# Redesigning an antibody against a Planktotalea frisia aldolase

The target was 2,4-dihydroxyhept-2-ene-1,7-dioic acid aldolase from Planktotalea frisia, or possibly one domain of it.

Target sequence: MKAIASFPTHSANRYLAQLCDHFGRKIKAEHGDAKGSIEFSFGRCQLTASDSDLEILAQADDQTRLDQVIGILTSHLERFAFRENPFLDWQKIETNQPT

Starting antibody Fv: VH: DVQLQQSGAELVRPGASVKLSCKASGYTLTKYFYHWVKQTPVHGLEWIGAINLLRGTTAYSQKFKGKATKTADKSSSTAYMELRSLTSEDSAVYYCTIEPQGELYLAYWGQGTLVTVSS VL: DIVMTQSPKSMSMSVGERVTLSCKASENIIFMESWYQQKPEQSPKLLIYGADTRFTGVPDRFTGSGSATDFTLTLSSVQAEDLADYYCGQSLTKPFTFGAGTKLELK

Structure prediction before any mutation:
Amino acid sequence: MKAIASFPTHSANRYLAQLCDHFGRKIKAEHGDAKGSIEFSFGRCQLTASDSDLEILAQADDQTRLDQVIGILTSHLERFAFRENPFLDWQKIETNQPT
Amino acid sequence: DVQLQQSGAELVRPGASVKLSCKASGYTLTKYFYHWVKQTPVHGLEWIGAINLLRGTTAYSQKFKGKATKTADKSSSTAYMELRSLTSEDSAVYYCTIEPQGELYLAYWGQGTLVTVSS
Amino acid sequence: DIVMTQSPKSMSMSVGERVTLSCKASENIIFMESWYQQKPEQSPKLLIYGADTRFTGVPDRFTGSGSATDFTLTLSSVQAEDLADYYCGQSLTKPFTFGAGTKLELK
Repeated sequence: MKAIASFPTHSANRYLAQLCDHFGRKIKAEHGDAKGSIEFSFGRCQLTASDSDLEILAQADDQTRLDQVIGILTSHLERFAFRENPFLDWQKIETNQPT
Repeated sequence: DVQLQQSGAELVRPGASVKLSCKASGYTLTKYFYHWVKQTPVHGLEWIGAINLLRGTTAYSQKFKGKATKTADKSSSTAYMELRSLTSEDSAVYYCTIEPQGELYLAYWGQGTLVTVSS
Repeated sequence: DIVMTQSPKSMSMSVGERVTLSCKASENIIFMESWYQQKPEQSPKLLIYGADTRFTGVPDRFTGSGSATDFTLTLSSVQAEDLADYYCGQSLTKPFTFGAGTKLELK
């Protein structure tokens, strides 16, 4: 199961690095070249930064675990982006979509 | 260290409102989220909510929506919390506590304000 | 809401004894767990954050450990000034929640 969100910001790569460095203290996380990944025991995410946007893709095996990944990322971004008003509009991605 | 000074104890009647204050030592407007925590013997520590004084943005525990309203005075860097329609269930010690931005913990706590609701 | 369950509810100890307090979360909170000390007539004070990091000024005899759902606070040698209530809490998601506390008493 997957969900995606975007956060318009000119500080995208900074927040990407903050998220990856924060979790990387105790779990597998890495970043470079404006991309990052975090591997939770219950799911994972991929982060992509542009000059004007932070994109986050969350993945997990079921809805409960996906909601955990989403909640963690949202709560941390809100607390790192103290001087902004971050809003993550998470959209579910259909897992059975035909190509 | 940051010192948090809360307003004094309140003795109030049921149905009234009370407004509590919390002021940190030094300049804190851009450094901390301000949180409020209720303590009773029966329920222990309960998080009420938080406010970002710089942005004016708030968060509330669902349990305290409609009961508590958080406001701020940016010029004095003072956080306020109003409790309305008081009942005996609102009798408690109310703590102000601050979370350093980017640190994700409740670092410093005020001395607490005792609110007693009696008929 | 994430439920934080502490055990034991209370214990009586002699000075110099080793104490271990338990805190369990109803969901995986990774390492977003903290410990607080509250002495009689005082406000809570932060001891441990991030599961295992001592806050400024906290004596080395306090050690936090654990991850995911199971956390402990260990006091290697209890002192008379350690008589207090001890609370764990989580700051991963709102609402932030606390355990019911463990009362540490000296015999």

Every structure and change in binding described here came from prediction, not measurement.

## H:E99N

The H:E99N form of the binder was predicted to grip the target far less tightly. (H: and L: mark the heavy and light chains, each numbered sequentially; target residues have no prefix.)

In the parent, meaning the best design so far, H:E99 of CDR-H3 formed a salt bridge with R79. Asparagine removed the negative charge, which probably mattered, and the mutant could not be placed reliably on the target.

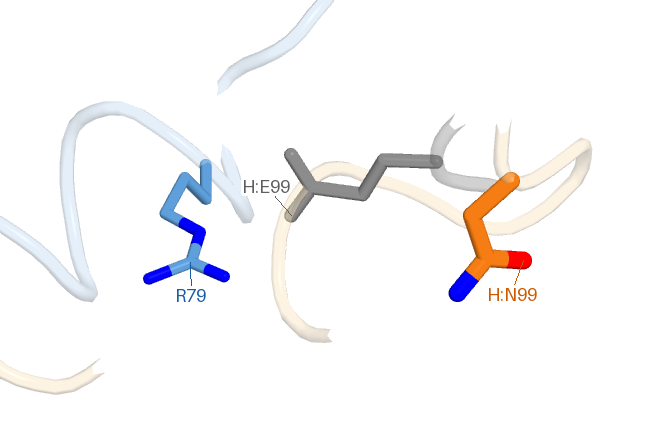
H:E99N laid onto the parent's pose near R79, with the old side chain gray, the new one orange and the target blue. The close-ups each come from a single predicted structure, whose polar contacts are dashed; some don't hold up in repeat predictions, and the text doesn't count them.

## L:L92F

With L:L92F applied, predicted binding went down sharply. This CDR-L3 leucine had rested against I72, on a target helix, while the mutant gave no trustworthy complex. The rigid ring may have been too bulky for the space.

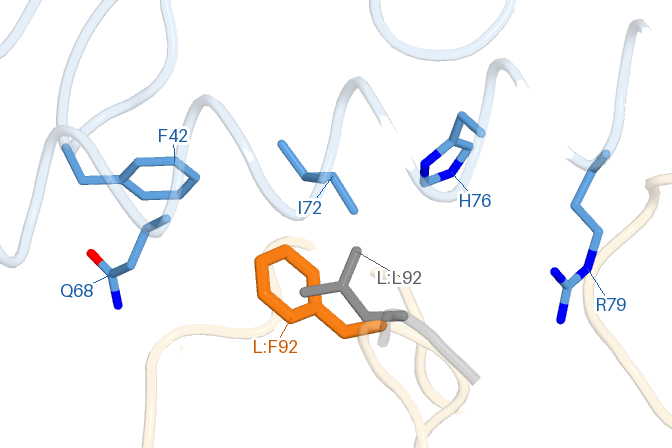
L:L92F with F42, Q68, I72, H76 and R79.

## L:F31N

L:F31N was flagged for a large predicted loss of affinity. The CDR-L1 phenylalanine had touched H22, F23 and K26, and no convincing binding mode emerged with asparagine. A short polar amide was probably a poor replacement for that nonpolar surface.

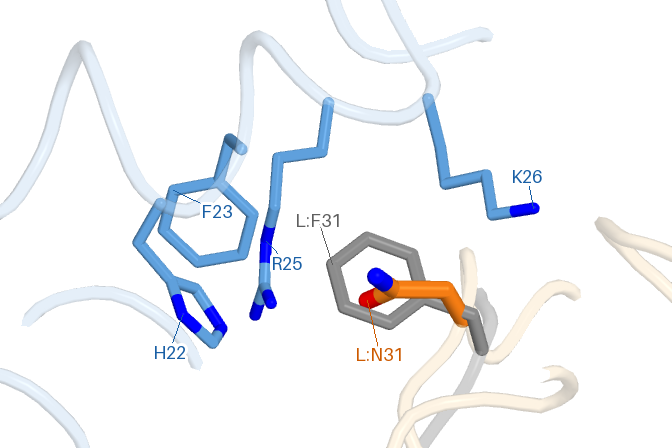
L:F31N with H22, F23, R25 and K26.

## H:Y32K

The H:Y32K mutant was modelled as holding the target much more loosely, with no dependable placement. The CDR-H1 tyrosine had only grazed F82, so its target contacts did not explain the loss. It may have supported the shape of the antibody's own loops.

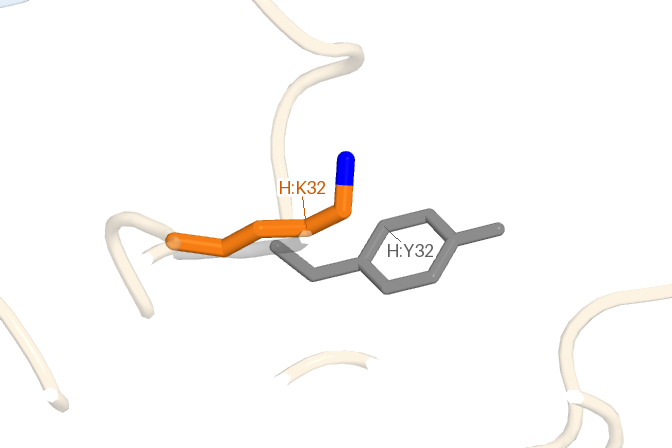
H:Y32K, with no target residue close enough to draw.

## H:E99D

When H:E99D was applied, computed binding fell steeply and the complex became uncertain. Aspartate kept the charge that had paired with R79 but was one carbon shorter, suggesting that the acid's position mattered too.

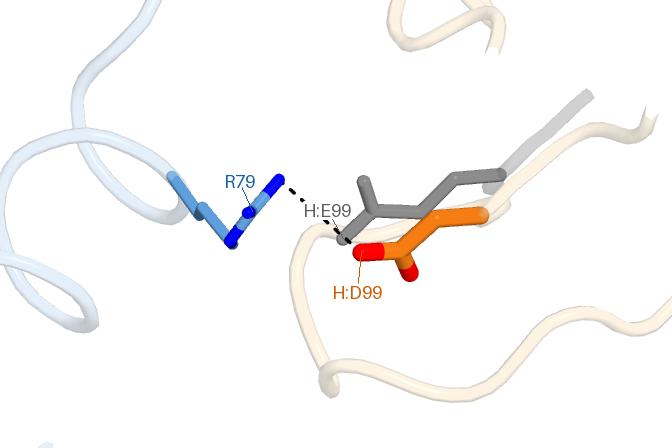
H:E99D with R79.

## L:M32Y

L:M32Y drew a flag for a predicted affinity loss. In CDR-L1, methionine had leaned on H22, whereas tyrosine hydrogen-bonded to H22 and H76 and pressed against F23 and H76.

However, L:I30 lost contact with F23, L:F31 with H22, and H:N52 no longer packed against F82. L:K94 also came near the like-charged R79. These costs seemed to outweigh the gains, including a hydrogen bond from H:R55 to the E84 backbone. The starting design remained the parent.

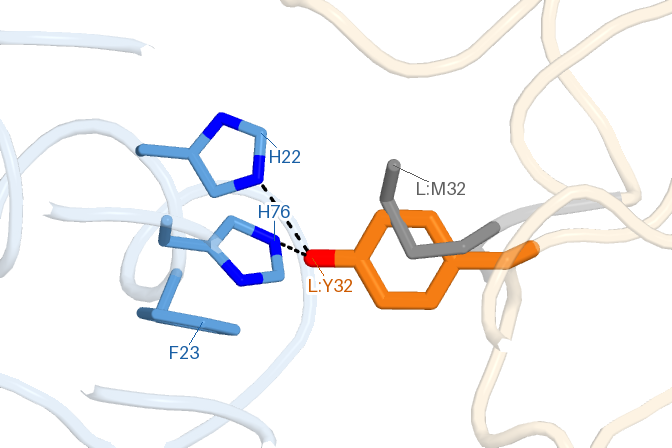
L:M32Y with H22, F23 and H76.

## H:R55I

The H:R55I form was predicted to grip more tightly and became the parent. Arginine at this CDR-H2 position had touched E84 without forming a salt bridge. Isoleucine lay along R83, E84 and N85, while H:T57 picked up N85 and L:T93 picked up I72. A compact nonpolar side chain apparently fitted this target loop better than a long, charged one.

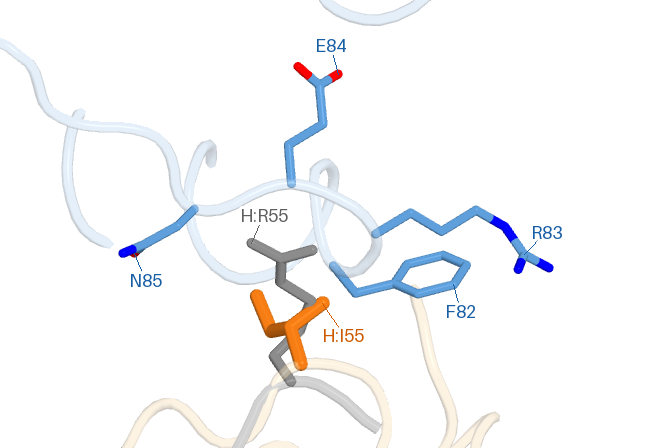
H:R55I with F82, R83, E84 and N85.

## H:L104F

With H:L104F, predicted binding went up, and the substitution was kept. The CDR-H3 leucine had contacted H22, R79 and F80; phenylalanine held these and reached H76 as well. Elsewhere, H:T30 met R83 and L:T93 left I72. The broader ring plausibly suited this largely aromatic patch, at least in this parent.

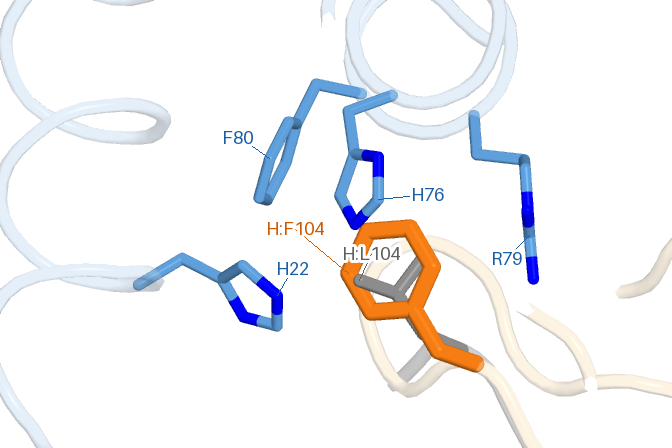
H:L104F with H22, H76, R79 and F80.

## H:L54Y

H:L54Y registered as roughly neutral for predicted affinity and was not kept. Tyrosine covered F82 and R83 as the CDR-H2 leucine had, while H:T30 slipped off R83. The larger side chain found no new partner.

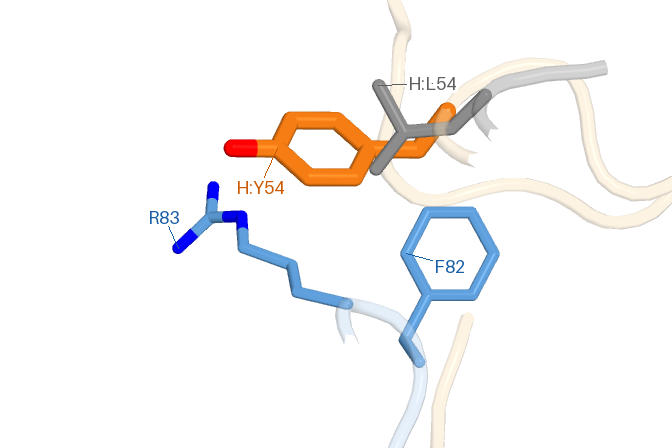
H:L54Y with F82 and R83.

## H:E99D on the updated parent

The H:E99D form of this parent was predicted to grip less tightly and was dropped. This time aspartate did form the salt bridge with R79, but H:T30 lost its packing against R83, as did H:N52 against F82. Making the bridge with a shorter side chain may have compromised the fit nearby.

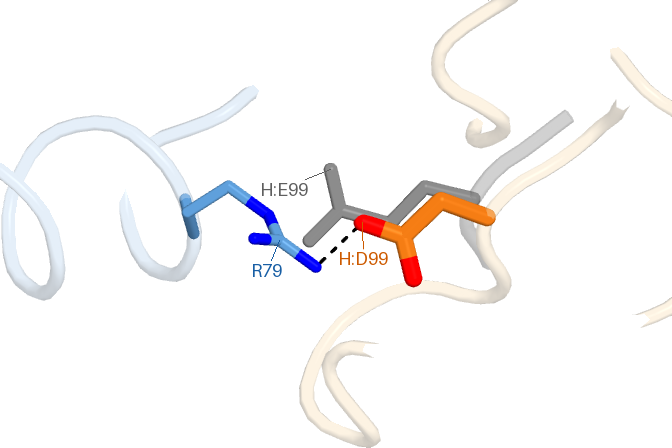
H:E99D beside R79.

## L:S91T

Once L:S91T was applied, computed binding rose, and the mutant became the parent. Both serine and threonine hydrogen-bonded to R79 through their backbone. The changes lay elsewhere: L:L92 added its own backbone hydrogen bond to R79 and L:T93 regained I72, although H:T30 lost R83. The branched threonine may have settled CDR-L3 against the helix.

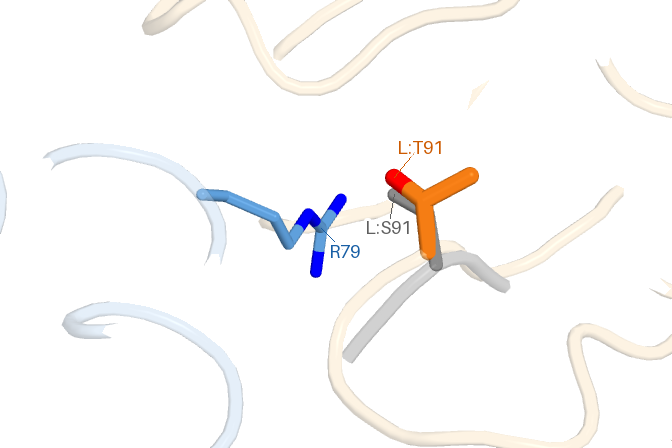
L:S91T with R79.

## L:I30F

L:I30F was flagged for a large predicted drop in affinity and was discarded. The CDR-L1 isoleucine had nestled against F23 and F40. Phenylalanine kept F23 but traded F40 for F42 and I72. Meanwhile, L:N28 lost both its hydrogen bond to S41 and its contact with F42, and H:I55 lost E84. Even in this hydrophobic patch, the extra bulk probably displaced the loop.

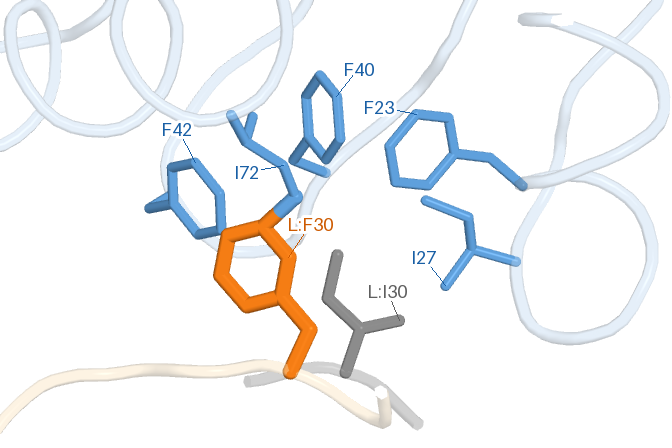
L:I30F with F23, I27, F40, F42 and I72.

## L:F31M

The L:F31M form was expected to grip about as tightly, so phenylalanine stayed. Methionine reached the same partners, H22, F23 and K26. Taken with the asparagine result, this suggested that the position needed a sizeable nonpolar side chain, though not necessarily a ring.

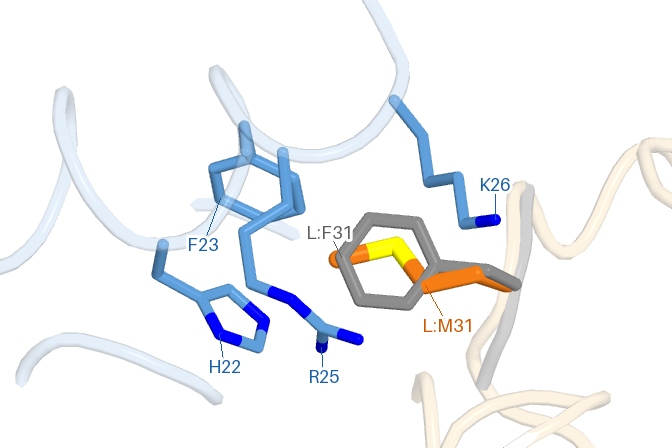
L:F31M with H22, F23, R25 and K26.

## H:Q101P

With H:Q101P, predicted binding stayed about flat, and the parent was retained. Proline in CDR-H3 preserved the F82 contact but gave up glutamine's hydrogen bond to the F80 backbone. H:G102 gained a backbone-to-backbone hydrogen bond with R79, while L:L92 lost its bond to that residue. The changes may have roughly cancelled.

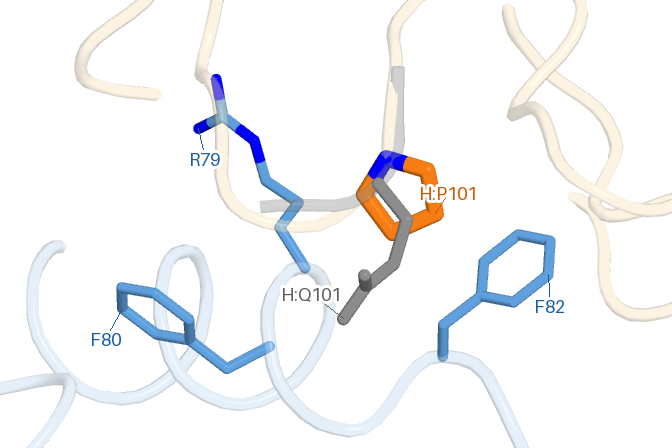
H:Q101P with R79, F80 and F82.

## L:T93V

L:T93V was flagged for a predicted affinity gain and was carried forward. Both side chains at this CDR-L3 position touched I72, and neighboring L:L92 now also met H76. Valine replaced threonine's hydroxyl with a methyl group, likely a better match for the nonpolar I72 at nearly the same size.

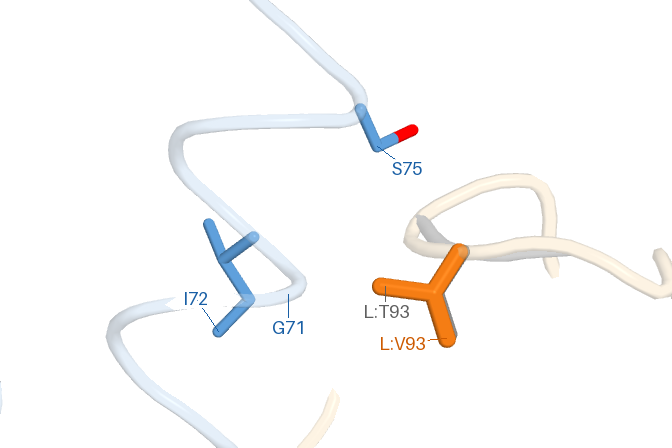
L:T93V with G71, I72 and S75.

## H:F104L

The H:F104L reversion was predicted to hold the target about as tightly, and the parent kept phenylalanine. Leucine retained H22, R79 and F80 and added a backbone hydrogen bond to R79. It lost H76, as did L:M32 and L:L92, and H:Q101 lost its bond to F80. The new hydrogen bond may have compensated, and the ring's earlier advantage seemed to depend on its surroundings.

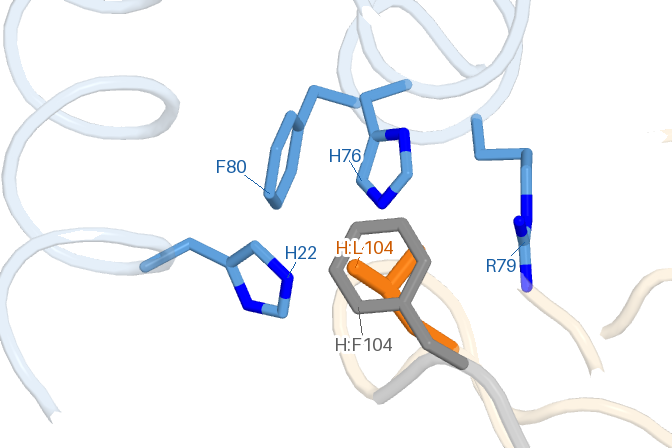
H:F104L with H22, H76, R79 and F80.

## H:L54Y on the updated parent

When H:L54Y was applied to this parent, computed binding again stayed about level, and leucine remained. Tyrosine kept the F82 and R83 contacts and now hydrogen-bonded to R83. That bond may have done little more than replace one to water.

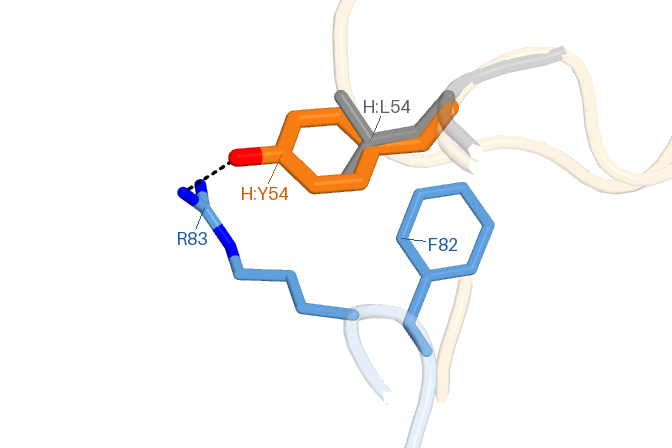
H:L54Y beside F82 and R83.

## The final design: H:R55I, H:L104F, L:S91T and L:T93V

The best design carried these four substitutions. It was predicted to bind far better than the starting antibody, with a confidently modelled interface.

Final sequence: VH: DVQLQQSGAELVRPGASVKLSCKASGYTLTKYFYHWVKQTPVHGLEWIGAINLLIGTTAYSQKFKGKATKTADKSSSTAYMELRSLTSEDSAVYYCTIEPQGEFYLAYWGQGTLVTVSS VL: DIVMTQSPKSMSMSVGERVTLSCKASENIIFMESWYQQKPEQSPKLLIYGADTRFTGVPDRFTGSGSATDFTLTLSSVQAEDLADYYCGQTLVKPFTFGAGTKLELK

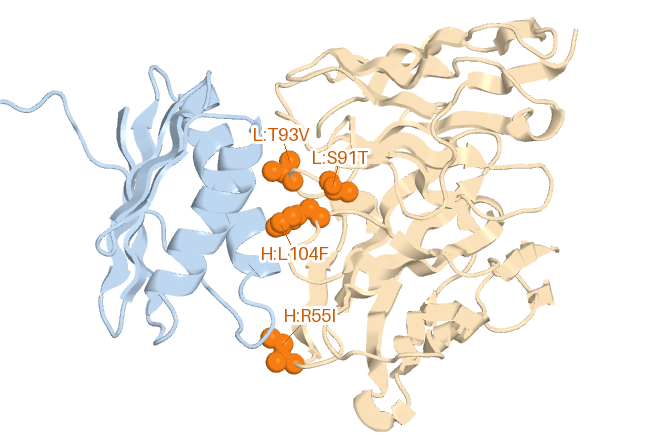
The final complex, with the target pale blue, the binder pale orange and the substituted side chains as orange spheres.

## What this target wanted from a binder

The predictions favored an interface built around R79, with glutamate at H:99 supplying the salt bridge, H:F33 and L:F96 packed alongside, and the backbones of L:T91 and L:L92 adding hydrogen bonds. Salt bridges from L:D52 to K26 and L:K94 to E78 were also present, though never varied.

Around that center, they favored nonpolar side chains sized to their sites: isoleucine at H:55 along the loop from R83 to N85, leucine at L:92 and valine at L:93 against I72, and isoleucine at L:30 among F23, F40 and F42. There was latitude for phenylalanine or methionine at L:31, leucine or tyrosine at H:54, and glutamine or proline at H:101. At H:104, phenylalanine matched or beat leucine, depending on the parent.

The predictions argued against shortening or neutralizing H:E99, putting asparagine at L:31 or lysine at H:32, and introducing aromatic rings at L:30, L:32 or L:92. New contacts at one position were a poor guide unless the neighboring residues also kept their fit.